# Minibinder substitutions against an Alteromonadales N-acetyltransferase

The target was an N-acetyltransferase from Alteromonadales.

Target sequence: MKIVCETKRLTVRQFEFSDAAFVIQLLNDDLFIRFIGDKNVRTQEDAINYLKTGPMASYEQHGFSLNLVCLKENYTPIGMCGLLKRDELESPDLGYAFLPEYSGKGYAREAAENALKTVMKTCSLDKVVAVTHPDNVRSNKLLETIGFRFKETIEWYGSQNNLYEYLG

Starting binder: MADSYLDDPEFVRLAKAALASMTPEERAAFRRELERNLPPEAKGNMGARQKYYRAKYQEMIDQYRRSQ

A model of the two together, with the target as the first chain:
């Protein structure tokens, strides 16, 4: 088990293959599929392949990826959070997704803020970005609360989007 | 990009209740129709997708509440 950071209420750790069941649960949640997208991860074999080619490959290649977020008190997995290196962006970007039943409790902000700062330090990253739709008030507010600053509007897959940045 | 979704417990509660009021076939048809009508700017743009689905799920919630 490799811990990325611990917060007041959360442990953020790297994924392990034993997390396959949670990956299936999260990625097949109806709201995940509708609002994030369908990753086509249905079986344990699919989840192992998702972990192998996604987070685990990225830990090896970049030193960072999405991580499992657990409640500290009982080790219950509740979501994922971390930095992603996408070919379309020059800097890593912040990503997270939580089971809907854990919404409204400040967990996303707590995990994202602490994981961002820890990974930027341990991986010597000078800048992290985030791309949001201008009308996504909740995402924009969360990023600003964490300390991202609006930089500019960019063209992103056919529409105007906010580009935020966080400087280390 | 930030993958923030549904940090809104009232919206989540109502969306789940509205979906639960449908048969499995109705839910599947609802989801297929919404995905079929996904606007072009939302393909490959997470924020635009979220805006679209938020609005459509709100319409579903509003209809559900009127039927109560």
């Amino acid at each position: 088990m490799k811990i990325v950071c611990e917060t007041k209420r959360l442990t953020v750790r790297q994924f392990e293959f034993s997390d396959a069941a949670f990956v299936i649960q999260l990625l097949n949640d109806d709201l995940f599929i509708r609002f994030i997208g369908d990753k086509n991860v249905r079986t344990q074999e699919d989840a192992i392949n998702y972990l192998k080619t996604g987070p685990m490959a990225s830990y090896e290649q970049h030193g960072f990826s999405l991580n499992l977020v657990c409640l500290k008190e009982n080790y219950t997995p509740i979501g994922m959070c971390g930095l992603l290196k996408r070919d379309e962006l020059e800097s890593p970007d912040l990503g997270y997704a939580f089971l809907p039943e854990y919404s409204g409790k400040g967990y996303a902000r707590e995990a994202a803020e602490n994981a961002l700062k820890t990974v930027m330090k341990t991986c010597s990253l000078d800048k992290v970005v985030a791309v949001t739709h201008p009308d996504n008030v909740r995402s924009n507010k969360l990023l600003e609360t964490i300390g991202f600053r609006f930089k500019e509007t960019i063209e992103w897959y056919g529409s105007q989007n906010n580009l935020y940045e966080y400087l280390g | 990009m930030a993958d923030s979704y549904l940090d809104d417990p009232e919206f989540v509660r109502l969306a789940k209740a509205a979906l639960a009021s449908m048969t499995p076939e109705e839910r599947a048809a609802f989801r297929r129709e919404l995905e079929r009508n996904l606007p072009p700017e939302a393909k490959g743009n997470m924020g635009a997708r979220q805006k679209y689905y938020r609005a459509k799920y709100q319409e579903m919630i509003d209809q559900y509440r009127r039927s109560q």

All structures and effects of sequence changes were inferred computationally, not measured.

## The first helix and N-terminal loop

With V12P on the binder, predicted binding went down relative to the parent (the best design so far, here the starting sequence). Val12, in helix 1, had packed on target Leu31 and Pro100. Proline kept Pro100 and reached Ser103 but lost Leu31, and nearby binder Leu6 and Asp7 also lost contacts. Proline lacks a backbone NH and may have distorted the helix.

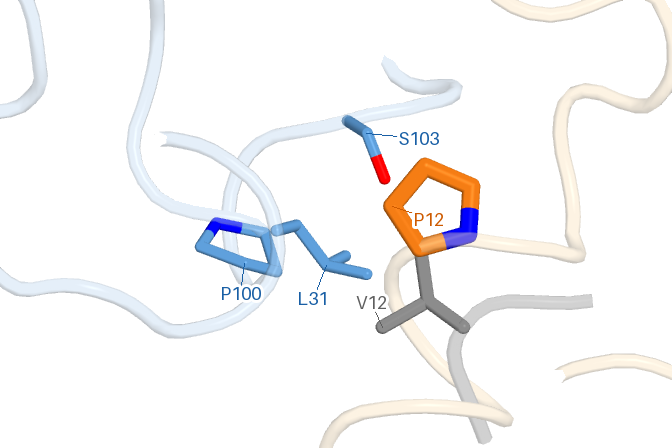
V12P near target Leu31, Pro100 and Ser103, with the old side chain gray, the new one orange and target residues blue. Here and below, any dashes link polar atoms that lie close in one sampled model; the discussion ignores those that don't recur across predictions.

The D3L design was expected to bind more tightly than the parent, and it became the new parent. In the N-terminal loop, Asp3 had lain against target Ile36 and Tyr96, while leucine packed on Tyr96. Binder Glu35 also gained a salt bridge to target Arg34. Removing a charge from a largely hydrophobic patch plausibly helped, since burying a carboxylate is costly.

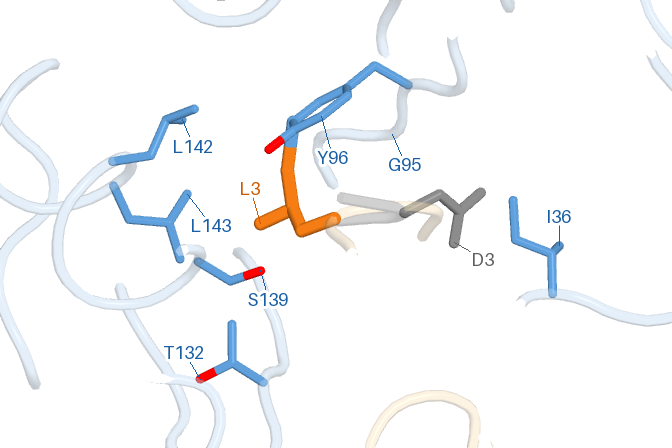
D3L with target residues including Ile36, Tyr96 and Leu142.

Carrying S4D, the binder formed a predicted interaction that roughly matched the parent's. Ser4, in the same loop, had only grazed target Tyr96, Asn136 and Ser139. Aspartate rested against Tyr96 and Ser139 but made no hydrogen bond to repay its partial burial. The substitution was not kept at this point.

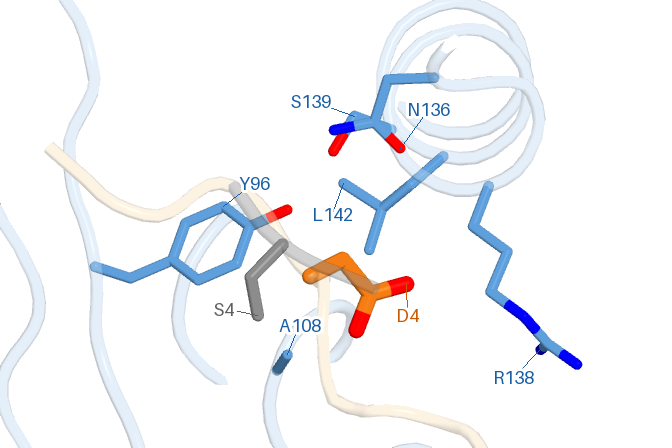
S4D with target residues including Tyr96, Arg138 and Ser139.

## Around helices 3 and 4

The R49N design probably bound far worse than the parent. Arg49, in helix 4, had hydrogen-bonded to the backbone of target Ile33 and Arg34 and packed on Phe35. With asparagine, the binder could not be placed reliably, so there were no new contacts to read. The shorter side chain presumably could not reach those backbone carbonyls.

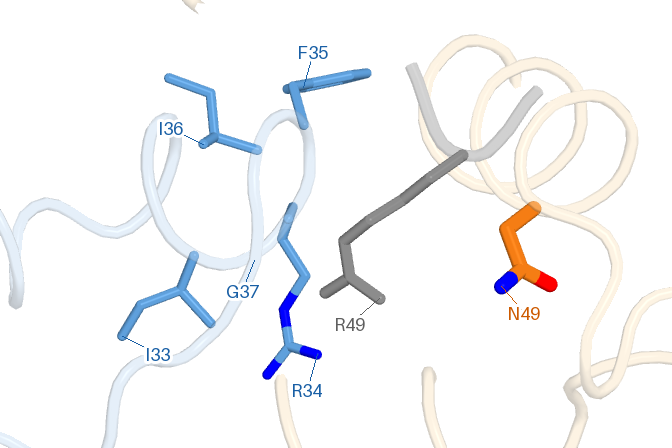
R49N beside the target stretch from Ile33 to Gly37.

For M46R, predicted binding moved sharply downward. Met46, also in helix 4, had packed on target Ile36. Arginine kept that contact but brought its positive charge close to target Lys39 and Arg86, so repulsion was the likely cause.

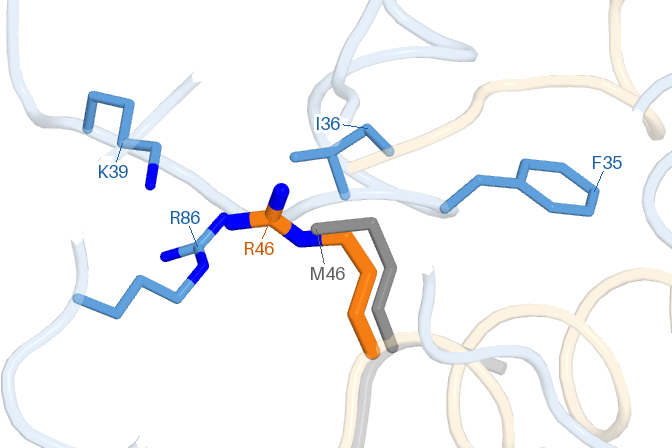
M46R with target Phe35, Ile36, Lys39 and Arg86.

Judged against the parent, G44K improved modelled binding and was carried forward alongside D3L. Gly44, in helix 3, had hardly reached target Trp156 and Tyr157, whereas lysine packed on Tyr157. Its long aliphatic stem suits an aromatic ring, and replacing glycine may also have steadied the helix.

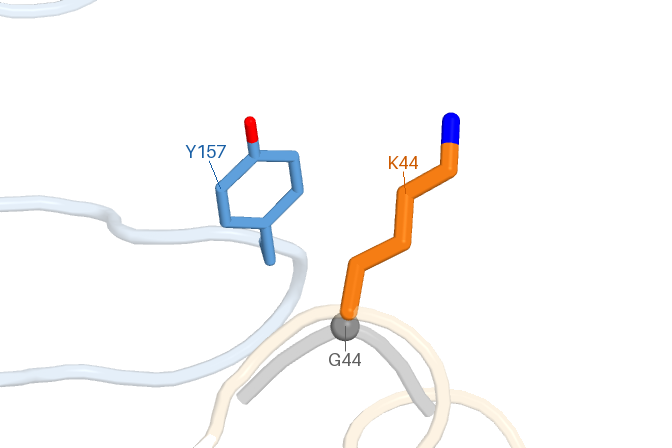
G44K next to target Tyr157.

With Y53F and Y57M together in helix 4, predicted binding fell. Phe53 packed on target Arg34 and Phe35, as Tyr53 had. Met57 kept the packing on target Leu31, Arg34 and Phe35 but could not replace Tyr57's hydrogen bond to Asp30. The salt bridge from binder Arg31 to that same aspartate also disappeared. Leaving Asp30 without these partners may have hurt, though neither substitution was tested alone.

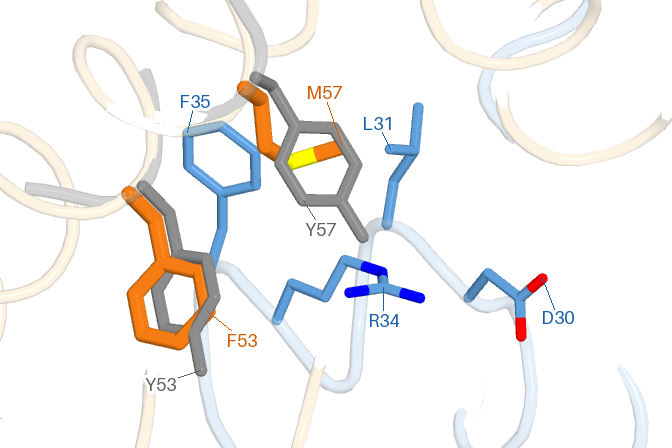
Y57M and Y53F with target Asp30, Leu31, Arg34 and Phe35.

The design combining S4D and M46L was expected to bind more tightly than the parent, and both substitutions were kept. Where Ser4 had made only glancing contact, Asp4 now packed on target Arg138 and Ser139 and hydrogen-bonded to Ser139's side chain and backbone. Leu46 packed on target Ile36 like the methionine before it, keeping that site uncharged. S4D alone had been neutral on an earlier parent and M46L was never isolated, so neither could be given the credit.

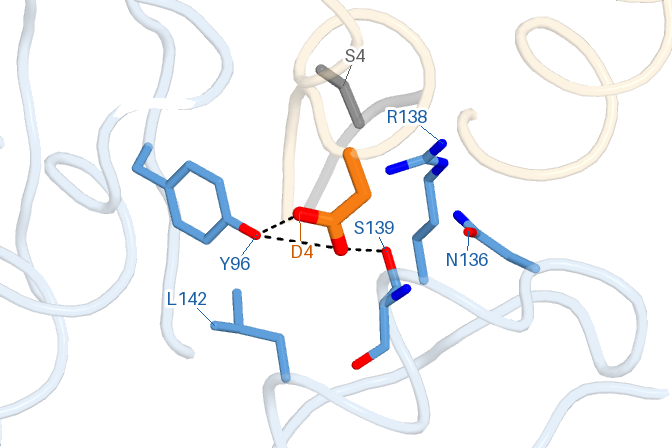
S4D with target residues including Asn136, Arg138 and Ser139.

## Helix 2, the N-terminus and helix 4

Carrying N37D, the binder formed a weaker predicted interaction than the parent did. Neither asparagine nor aspartate at this helix 2 position touched the target consistently. The salt bridge between binder Arg31 and target Asp30 was lost, which hinted at an indirect effect, but local contacts did not explain the result.

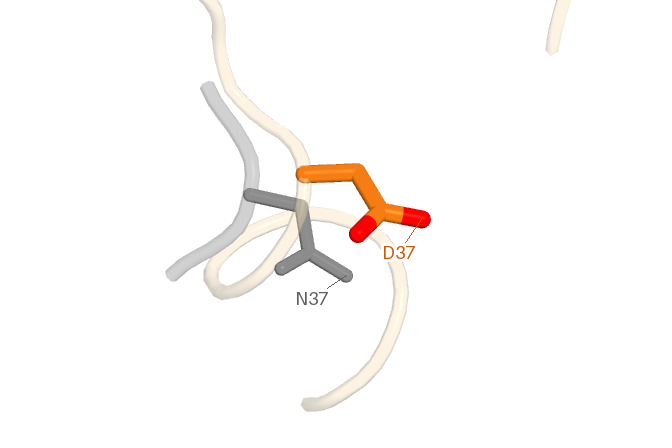
N37D, with no target residue close enough to be drawn.

The A2N design probably bound about as well as the parent and was not kept. Ala2, in the N-terminal loop, had made a backbone hydrogen bond with target Tyr96 and packed on Ala97. Asparagine packed on Tyr96 instead, while binder Met1 took over the backbone bond, apparently an even trade.

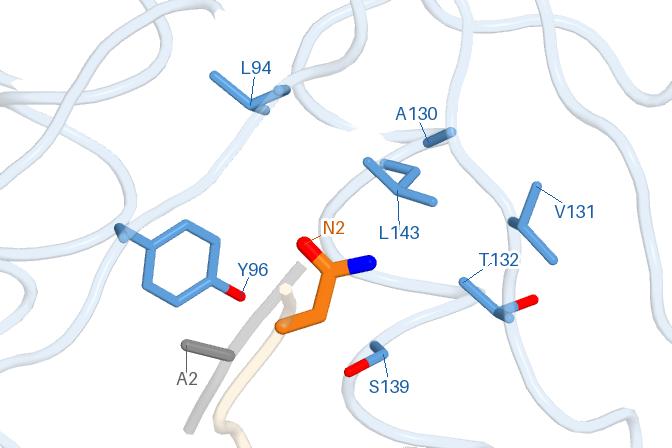
A2N with target residues including Leu94, Tyr96 and Ser139.

R49W sent predicted binding steeply downward. Tryptophan kept a hydrogen bond to the backbone of target Arg34 and packed on Arg34 and Phe35, but it lost arginine's bond to the Ile33 backbone and its contact with Ile36. Removing a positive charge near target Arg34 evidently did not compensate. Together with R49N, this suggested that the site needed arginine's reach and its ability to donate hydrogen bonds to neighboring carbonyls.

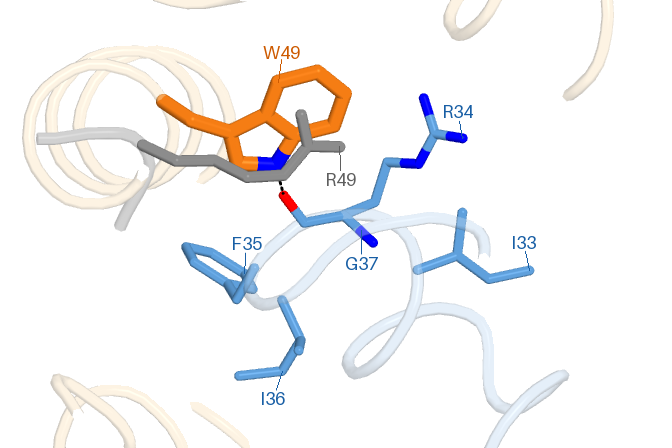
R49W with target Ile33, Arg34, Phe35, Ile36 and Gly37.

Judged against the parent, M1F with L3S greatly diminished modelled binding. Met1 had packed on target Tyr96 and made a backbone hydrogen bond with Leu94. Phe1 kept these, added a backbone bond with Tyr96, and reached Leu66, Leu84 and Gly95. Ser3, however, only brushed target Ile36 and Tyr96, where Leu3 had packed on Ile36 and Ala97. Losing that hydrophobic side chain would fit the earlier D3L result, although this pair alone could not establish the cause.

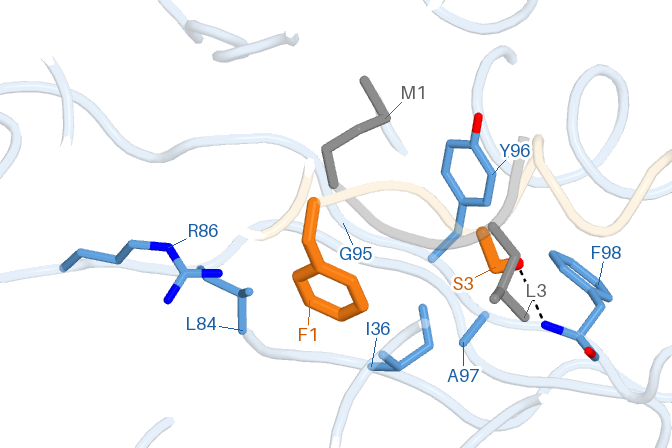
M1F and L3S with target residues including Ile36, Leu84, Tyr96 and Ala97.

With A2N and E35D on the binder, predicted binding dropped far below the parent's. Asn2 traded alanine's backbone bond and Ala97 contact for packing on target Tyr96 and hydrogen bonds to Tyr96 and Ser139. In helix 2, Asp35 retained glutamate's salt bridge to target Arg34. Since A2N alone had been neutral, suspicion fell on E35D or the combination. Aspartate is shorter and less favorable in helices, but the contacts did not account for so large a loss.

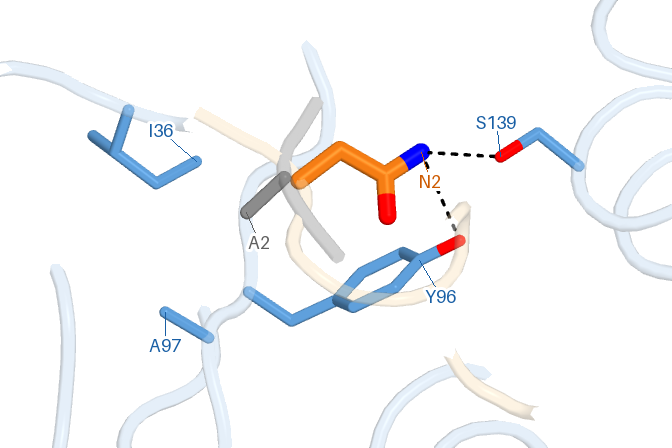
A2N with target Ile36, Tyr96, Ala97 and Ser139.

## The connecting loops and the N-terminal region

The D8L design was expected to bind much less tightly than the parent. Asp8, just before helix 1, had formed a salt bridge with target Arg138. Leucine still packed on that arginine but could not pair with its charge. Unlike position 3, this site apparently needed its carboxylate.

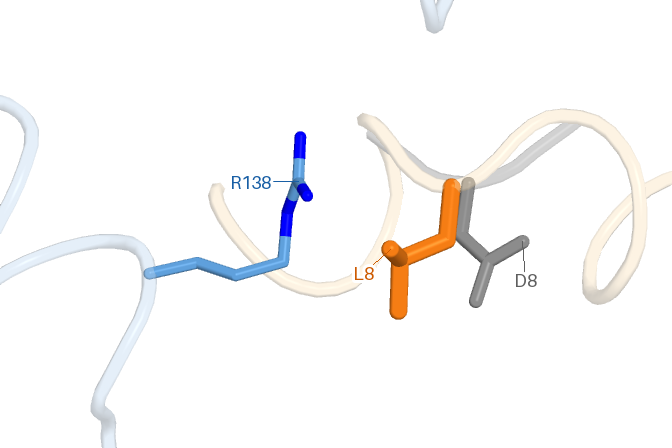
D8L next to target Arg138.

Carrying N45H, the binder formed a far weaker predicted interaction than the parent did. Asn45, in the loop between helices 3 and 4, had hydrogen-bonded to target Ser159, Asn161 and the backbone of Trp156. Histidine lost all of these, instead packing on Tyr157 and bonding to its backbone. The bulkier ring probably could not reproduce the geometry of the compact amide.

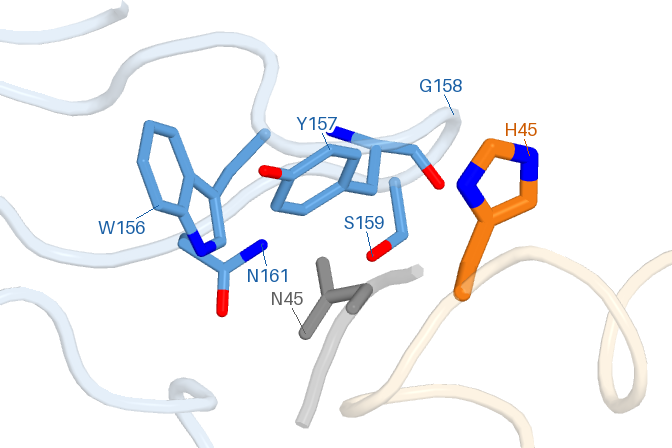
N45H with target Trp156, Tyr157, Gly158, Ser159 and Asn161.

The design pairing M1F with K16Y probably bound about as well as the parent, which stayed in place. Phe1 again reached beyond methionine's contacts, packing on target Ile36, Leu66, Leu84 and Gly95 as well as Tyr96. In helix 1, Lys16 had scarcely touched the target, while Tyr16 hydrogen-bonded to Asp29 and packed on Leu31 and Pro100. Contacts lost by binder Leu6, Asp7 and Pro9 may have offset these gains. That M1F was tolerated here pointed further toward L3S as the problem in the earlier pair.

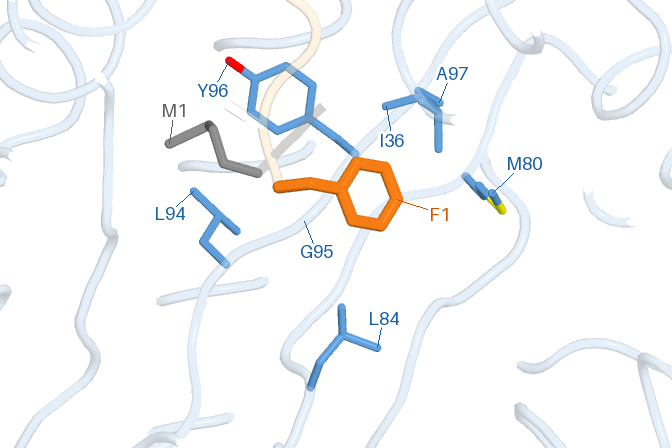
M1F with target residues including Ile36, Leu84, Leu94 and Tyr96.

For K16Y alone, predicted binding showed no clear movement, and the substitution was not kept. Tyrosine again replaced lysine's glancing contacts with a hydrogen bond to target Asp29 and packing on Leu31 and Pro100. These additions at the edge of the interface seemed to be worth little.

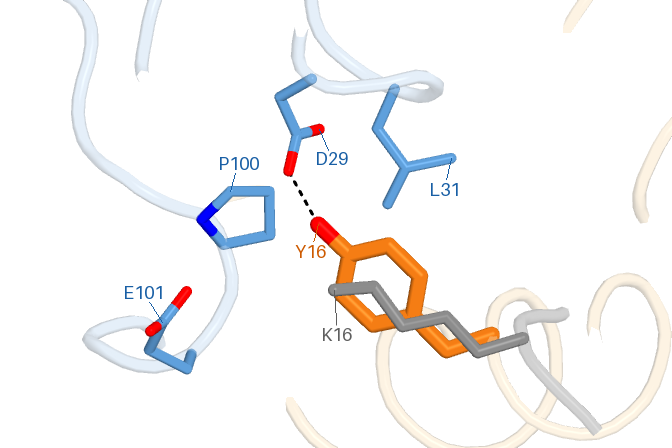
K16Y with target Asp29, Leu31, Pro100 and Glu101.

## What this target wants from a binder

The best design overall carried D3L, S4D, G44K and M46L. It was predicted to bind far better than the starting sequence, with a confidently modelled interface.

Final binder: MALDYLDDPEFVRLAKAALASMTPEERAAFRRELERNLPPEAKKNLGARQKYYRAKYQEMIDQYRRSQ

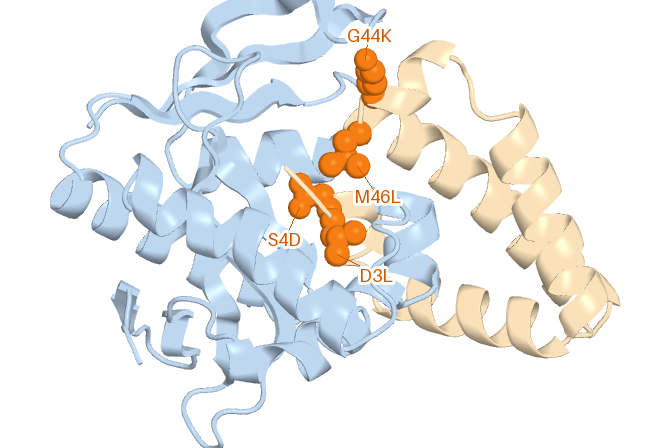
The whole final complex, with the target pale blue, the binder pale orange and side chains that differ from the start as orange spheres.

The predictions favored uncharged, hydrophobic side chains at binder positions 3 and 46, beside target Ile36, and a side chain at 44 long enough to lie on target Tyr157. They also favored keeping Val12 against target Leu31 and Pro100, and the tyrosines at 53 and 57 against target Arg34 and Phe35, although those tyrosines were only tested together.

The clearest polar requirements were binder Arg49 for the backbone of target Ile33 and Arg34, Asn45 for the target's Trp156 to Asn161 segment, and Asp8 for target Arg138. Binder Asp4 fitted beside target Ser139, though its own contribution remained uncertain.

The predictions argued against a positive charge at 46, a small polar or acidic residue at 3, proline at 12, and aspartate at 37 or possibly 35. Larger side chains at 1, 2 and 16 could be tolerated but brought no clear gain. Above all, they favored preserving the well-placed hydrogen bonds and salt bridges at 8, 45 and 49 over trading them for bulk.